# Interface changes in a nanobody designed against CutA

The chosen site on CutA, a divalent-cation tolerance protein from Alphaproteobacteria, poses a mixed chemical problem. Glutamates lie beside aromatic rings and exposed loop backbone, while neighboring helices present aliphatic side chains and lysines. A binder has to cover nonpolar surface while accommodating charges of both signs.

Target sequence: MSDVSLIYTTWPDEKSARQAAAKLLEARMIACANLLPGGTSFFQWQGRVQAETEWVMILKTARGAACAEAVKALHPYEEPAILEWLVEPDGSSAGFLDWVRAETLR

Starting nanobody (VHH, 121 residues): QVQLVESGGGLVQAGGSLRLSCAASGRDVDKFRMGWFRQAPGKEREFVAVVGRTNLYTDYAHSVKGRFTISRDNAKNTVYLQMNSLKPEDTAVYYCAVIRQLRKNELTIYWGQGTQVTVSS

Computed backbone of the complex, before any changes:
Amino acid sequence: MSDVSLIYTTWPDEKSARQAAAKLLEARMIACANLLPGGTSFFQWQGRVQAETEWVMILKTARGAACAEAVKALHPYEEPAILEWLVEPDGSSAGFLDWVRAETLR
Amino acid sequence: QVQLVESGGGLVQAGGSLRLSCAASGRDVDKFRMGWFRQAPGKEREFVAVVGRTNLYTDYAHSVKGRFTISRDNAKNTVYLQMNSLKPEDTAVYYCAVIRQLRKNELTIYWGQGTQVTVSS
């Protein structure tokens, strides 16, 4: 089991995602964020299939629980998508995992 | 529903300070963003400041940045707007808002009744 996580998040616009990334980096909650433009979310809402353009942001951290709480505090949605995936260390770049630990556990 | 009670408005000379308060009550208010908007006579209501569910995130209209500070006390479900270096153009009715957003295109704003701020030259 790794102490490094990816945190999958979705955002309504680029501005909210960028502001959150900056705050999370300043607080050393994440080592980096990948912001992916132009995704379309499909989902059921109030009995209808909805399609919305959203921004996916993937966060890399050794502080997954604290990072998820910080994301929730920064997020415009009442119940945002925040999904944590634990990284399998044996299949991952050890130097990259060490860098994530160094940036978020100082 | 959400109920909002603003206080702290009044008359102040240019260069002075005021602190606005807004007490919110209602289910799940601690999960929502809170903010302040203002409306001068003959103008549209405009954004002033917003705070996230915690003080970790704040944002301001360009015209008030550096002069106004928004903050929130979740133990009291109260948002504050500290207004410093007030100018006559800050004269307006200030409205407290609770902002609930369920998804990108499902946004509900609950408005207070407003409190008058008048800045004399």

All structures and binding effects described here are computed rather than measured. Numbering is sequential along each chain and follows no antibody scheme. Each candidate is made from, and compared with, the best design so far, called the template.

## R53Y/L102I

With R53Y/L102I, predicted binding stays about the same. In CDR2, R53 hydrogen-bonds to the backbone of target K72, Y77 and E78, but sits near the positive charge of K72. Tyrosine removes that charge pairing, keeps the packing and bonds to the backbone of target A73 instead, so losses and gains may cancel. In CDR3, I102 retains target W45 but loses E78. Neither change is kept.

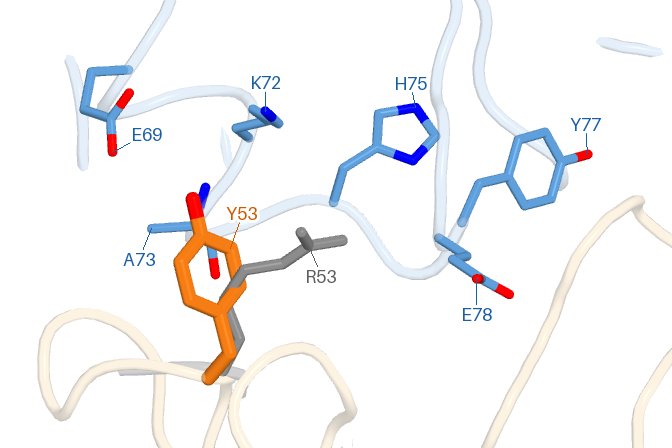
R53Y is shown with the old side chain in gray, the new one in orange, and target residues including K72, A73, Y77 and E78 in blue. Here and below, any dashes link polar atoms that lie close in one sampled model; some don't hold up in repeat predictions, and the text doesn't count them.

## Y57T/E106G

Under Y57T/E106G, computed binding is far worse. Y57 in CDR2 hydrogen-bonds to target Q19 and lies against L74, while E106 in CDR3 rests on target W45. Smaller residues could forfeit both patches, but the candidate cannot be placed reliably, and the two effects cannot be separated.

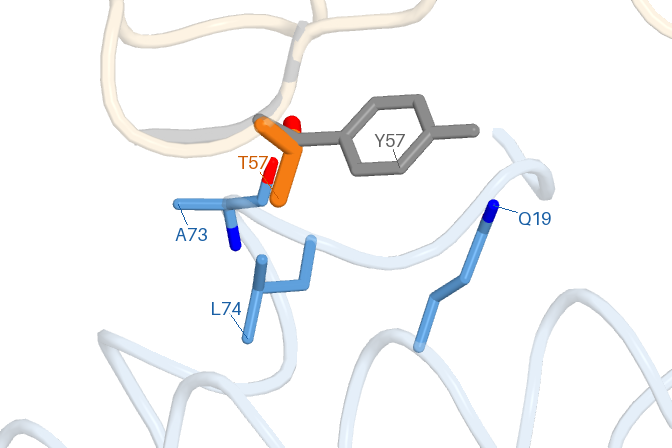
Y57T is laid onto the template's pose beside target Q19, A73 and L74.

## N55D

N55D is predicted to leave binding essentially unchanged. Neither asparagine nor aspartate at this CDR2 position makes a lasting contact with the target, which probably explains why the added charge matters little. The template retains N55.

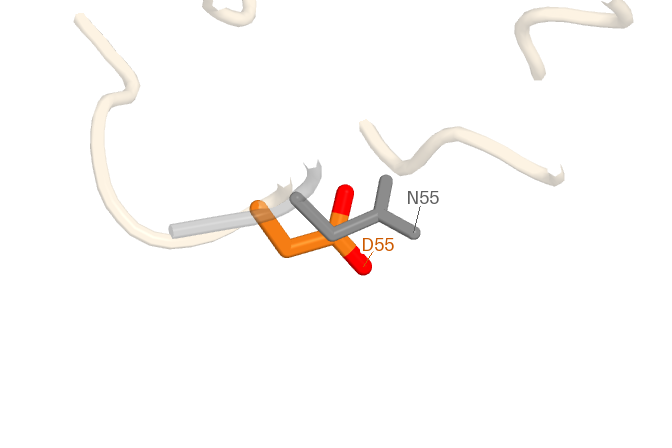
N55D is shown with no target residue close enough to draw.

## L56Y/L102N

Once L56Y/L102N is made, the binder is expected to hold the target far more loosely. L56 in CDR2 sits against target A70 and L74, and L102 against target W45 and E78. No dependable pose emerges. Tyrosine may be too bulky for the helical patch, or asparagine too polar for the tryptophan ring.

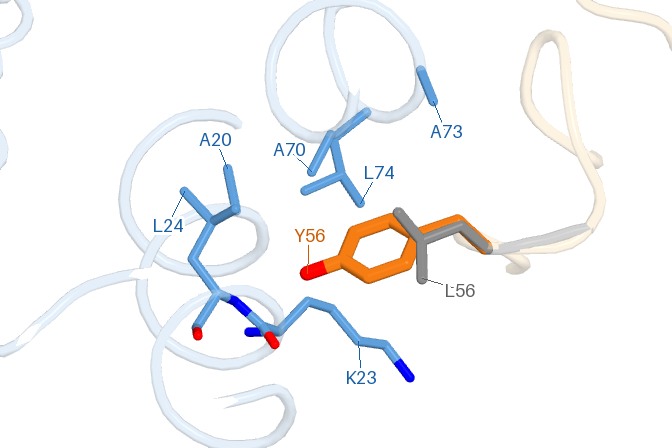
L56Y is superimposed on the template's pose near target K23, A70, A73 and L74.

## F32Q/L56N

Modeling suggests that F32Q/L56N greatly loosens binding. Both changes put polar amides in place of hydrophobic contacts: F32 in CDR1 against target E78, and L56 against target A70 and L74. Lost nonpolar packing is a plausible cause, although the new arrangement is uncertain and neither change is isolated.

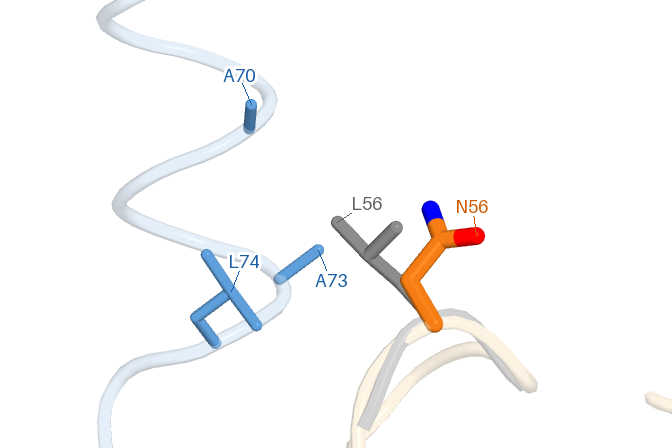
L56N is laid onto the template's pose beside target A70, A73 and L74.

## D28G/E106N

Carrying D28G/E106N, the modeled complex appears more stable. D28 in CDR1 places a negative charge near target E78, whereas glycine makes no persistent contact. N106 rests on target W45 as the glutamate does. Removing acidic side chains probably eases repulsion from this glutamate-rich site, though the share of each change is unknown. This candidate becomes the template.

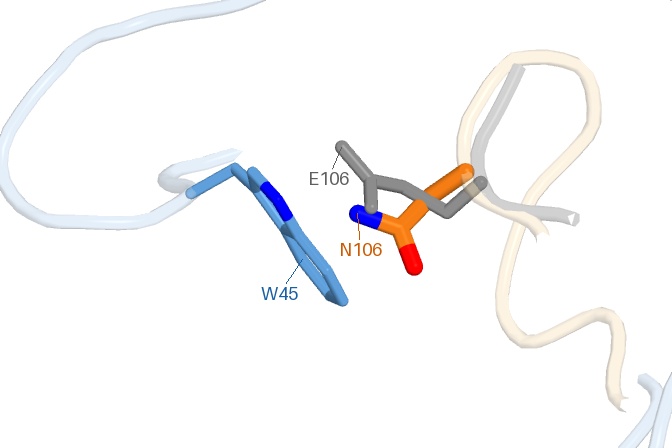
E106N is shown beside target W45.

## R33G/L56M

With R33G/L56M, predicted binding deteriorates relative to the new template. Glycine removes the contact between R33 in CDR1 and target P76, and M56 keeps target L74 but loses A73. Binder K31 also loses its salt bridge to target E79, and R53 its bond to the backbone of target K72. Either change could be responsible, and both are dropped.

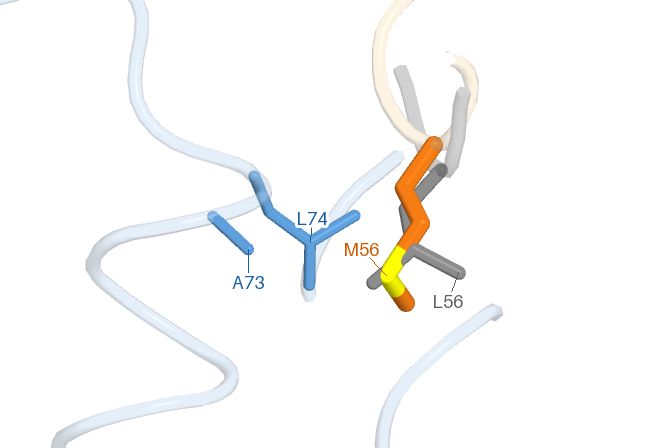
L56M is shown with target A73 and L74.

## Y57F/R100Q

Under Y57F/R100Q, computed binding is largely unaffected. F57 covers target Q19 and L74 as tyrosine does, suggesting that the ring matters more than its hydroxyl. In CDR3, Q100 replaces the salt bridge to target E78 with a hydrogen bond, apparently an adequate substitute. The template stays as it is.

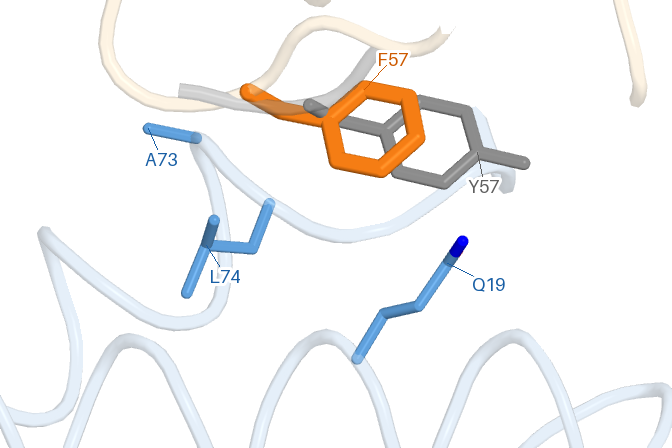
Y57F is shown with target Q19, A73 and L74.

## K104Y

K104Y is predicted to weaken binding sharply. K104 in CDR3 lies along target P12 and hydrogen-bonds to the backbone of P12 and T53, while its own backbone bonds to target Y77. Tyrosine gives up these contacts and settles on target S41 and F43. The pose shifts, and binder K31 loses target E78 and E79. A slender chain ending in an amine probably reaches backbone carbonyls in a way the rigid ring cannot.

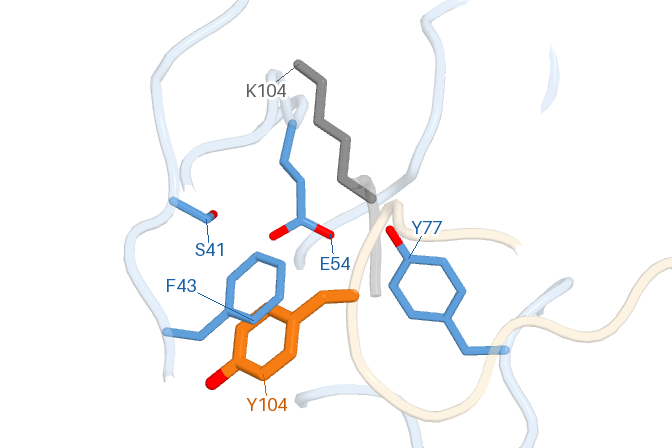
K104Y is shown near target S41, F43, E54 and Y77, with the old binder laid onto the new pose.

## Q101V

Once Q101V is made, the binder is expected to grip about as tightly as the template. Valine at this CDR3 position preserves the packing on target Y77 and the backbone-to-backbone hydrogen bond with E78. Neither requires the glutamine amide, which may explain the tolerance. Q101 is retained.

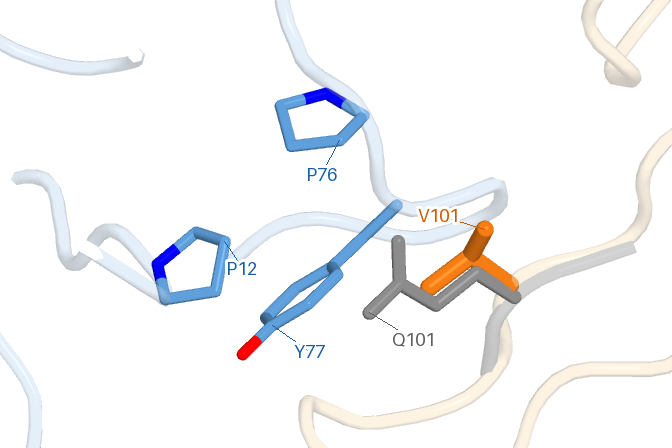
Q101V is shown with target P12, P76 and Y77.

## F32K/N105V

The modeled complex suggests that F32K/N105V makes little difference to binding. K32 still lies against target E78 and adds a salt bridge, while V105 in CDR3 keeps the hydrogen bond from its backbone to target E52. The new ion pair may only repay the cost of displacing water, or the valine may offset a gain. Neither change is carried forward.

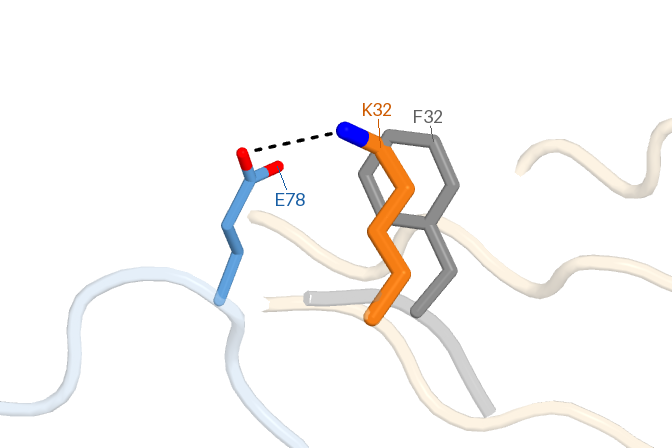
F32K is shown beside target E78.

## R53F

Carrying R53F, the computed complex appears less stable. Phenylalanine only grazes target K72 and A73, and cannot reproduce the arginine's hydrogen bonds to the target backbone. Binder K31 and T54 lose their contacts too. The earlier tyrosine, tolerated alongside L102I, retains a bond to the backbone, so this position seems to favor a hydrogen-bond donor.

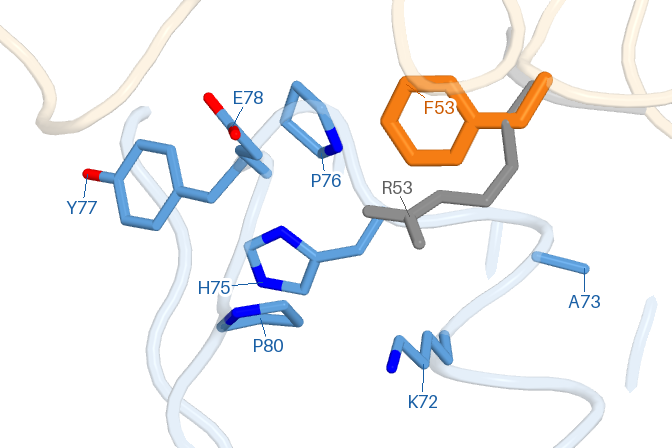
R53F is shown among target residues including K72, A73, Y77 and E78.

## L56K/N105F

With L56K/N105F, predicted binding deteriorates severely. In the template, L56 covers target A73 and L74, and the N105 backbone bonds to target E52. The candidate has no trustworthy pose. Lysine would bring charge onto a nonpolar patch near target K23, but the bulk of F105 could also contribute.

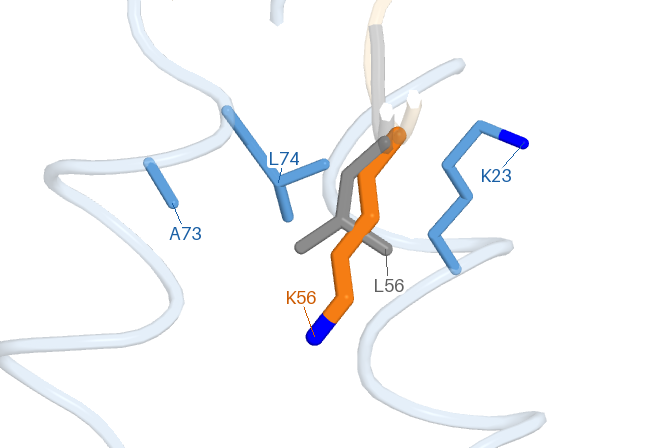
L56K is shown with target K23, A73 and L74.

## L102I

Under L102I alone, computed binding is about the same. As in the first candidate, isoleucine stays on target W45 and loses contact with E78. Covering the tryptophan therefore seems the more important role of this residue. The template keeps leucine.

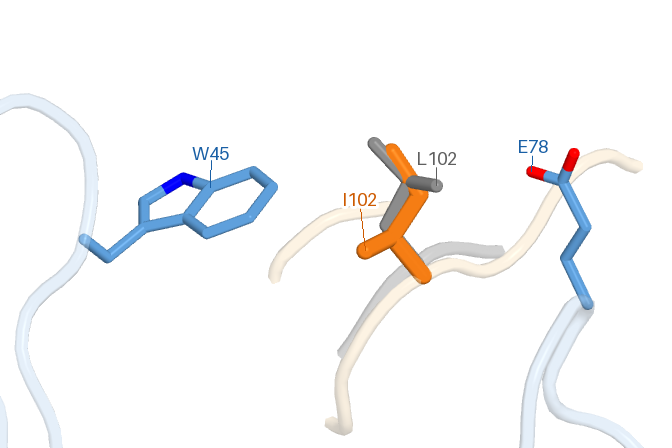
L102I is shown with target W45 and E78.

## L107K

L107K is predicted to strengthen binding. Neither residue at this CDR3 position touches the target consistently, and elsewhere binder Y57 merely loses its packing on target Q19, so the contacts do not explain the gain. Longer-range attraction to the target's glutamates is one possibility. The change joins D28G/E106N in the template.

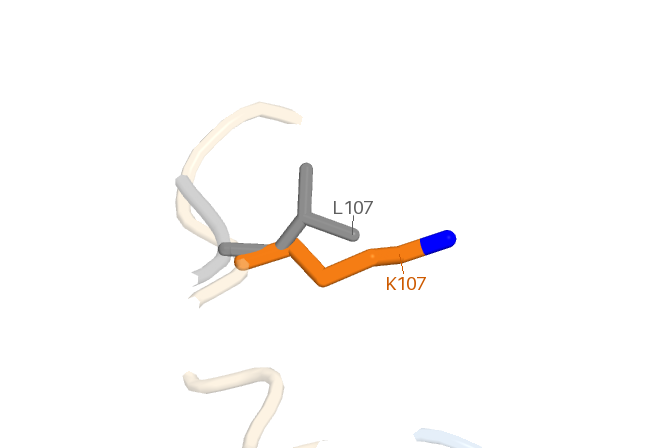
L107K is shown with no target residue near enough to include.

## R103V/N106Y

Once R103V/N106Y is made, the binder's grip is expected to be far looser. R103 in CDR3 lies across target F43 and W45 and forms salt bridges with E52 and E54, while N106 also touches target W45. Valine has neither the reach nor the charge of arginine, and Y106 may crowd the tryptophan. Both explanations are tentative, because the changes come together and the binder's placement is unresolved.

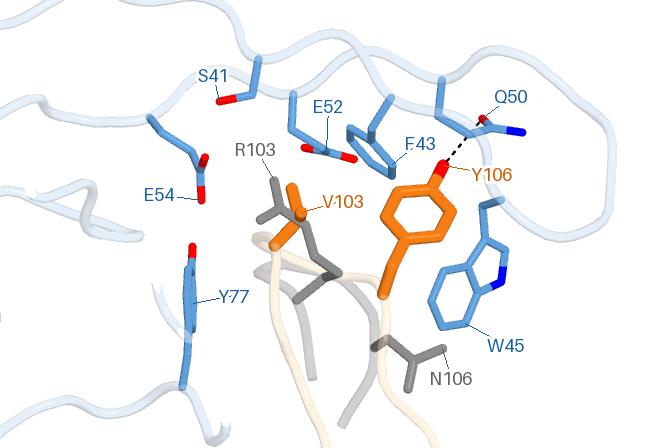
R103V/N106Y is shown among target residues including F43, W45, E52 and E54.

## G52A/N105H

The modeled complex suggests that G52A/N105H loosens binding. In CDR2, binder G52 only brushes target A73, whereas alanine presses on target L74. H105 keeps its backbone bond to target E52 but exchanges the asparagine's side-chain hydrogen bond for packing. Binder L56 loses target A73, and R53 approaches the like charge of target K72. Either the lost bond or a disturbed CDR2 could account for the result, and the candidate is set aside.

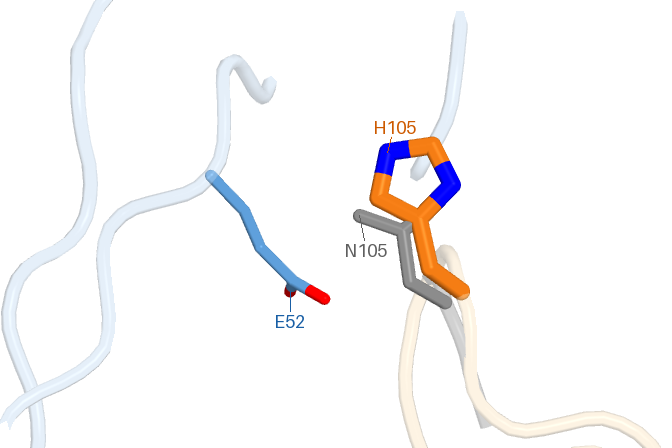
N105H is shown beside target E52.

## D28G/E106N/L107K and the preferences of the site

The best design overall carries D28G/E106N/L107K. Its predicted binding is far better than that of the starting nanobody, and its interface is modeled with moderate confidence.

Final sequence: QVQLVESGGGLVQAGGSLRLSCAASGRGVDKFRMGWFRQAPGKEREFVAVVGRTNLYTDYAHSVKGRFTISRDNAKNTVYLQMNSLKPEDTAVYYCAVIRQLRKNNKTIYWGQGTQVTVSS

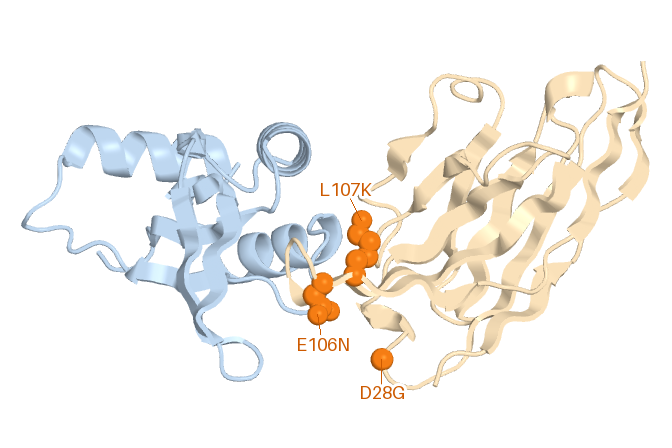
The whole final complex is shown with the target in pale blue, the binder in pale orange and the changes D28G/E106N/L107K as orange spheres.

The predictions favor a CDR3 that pairs long, positive side chains with hydrophobic cover. K104 reaches the target backbone, R103 spans aromatic rings and glutamates, and leucine or isoleucine at 102 covers target W45. Binder positions 101 and 105 bond through their backbones and accept valine, although the candidates with rings at 105, each carrying a second change, fare worse. Target E78 and E79 are met by binder K31, by phenylalanine or lysine at 32, and by arginine or glutamine at 100, while binder R33 rests on target P76.

In CDR2, the predictions favor a hydrogen-bond donor at 53, leucine at 56 and an aromatic ring at 57. Every candidate that replaces L56 does worse, though always alongside another change.

Overall, the models prefer a less acidic, more positive binder, even at positions with no direct contact. They argue against tyrosine at 104 and phenylalanine at 53 and, less directly, against shortening R33, Y57 or R103, enlarging G52, or putting polar side chains at 56 and 102.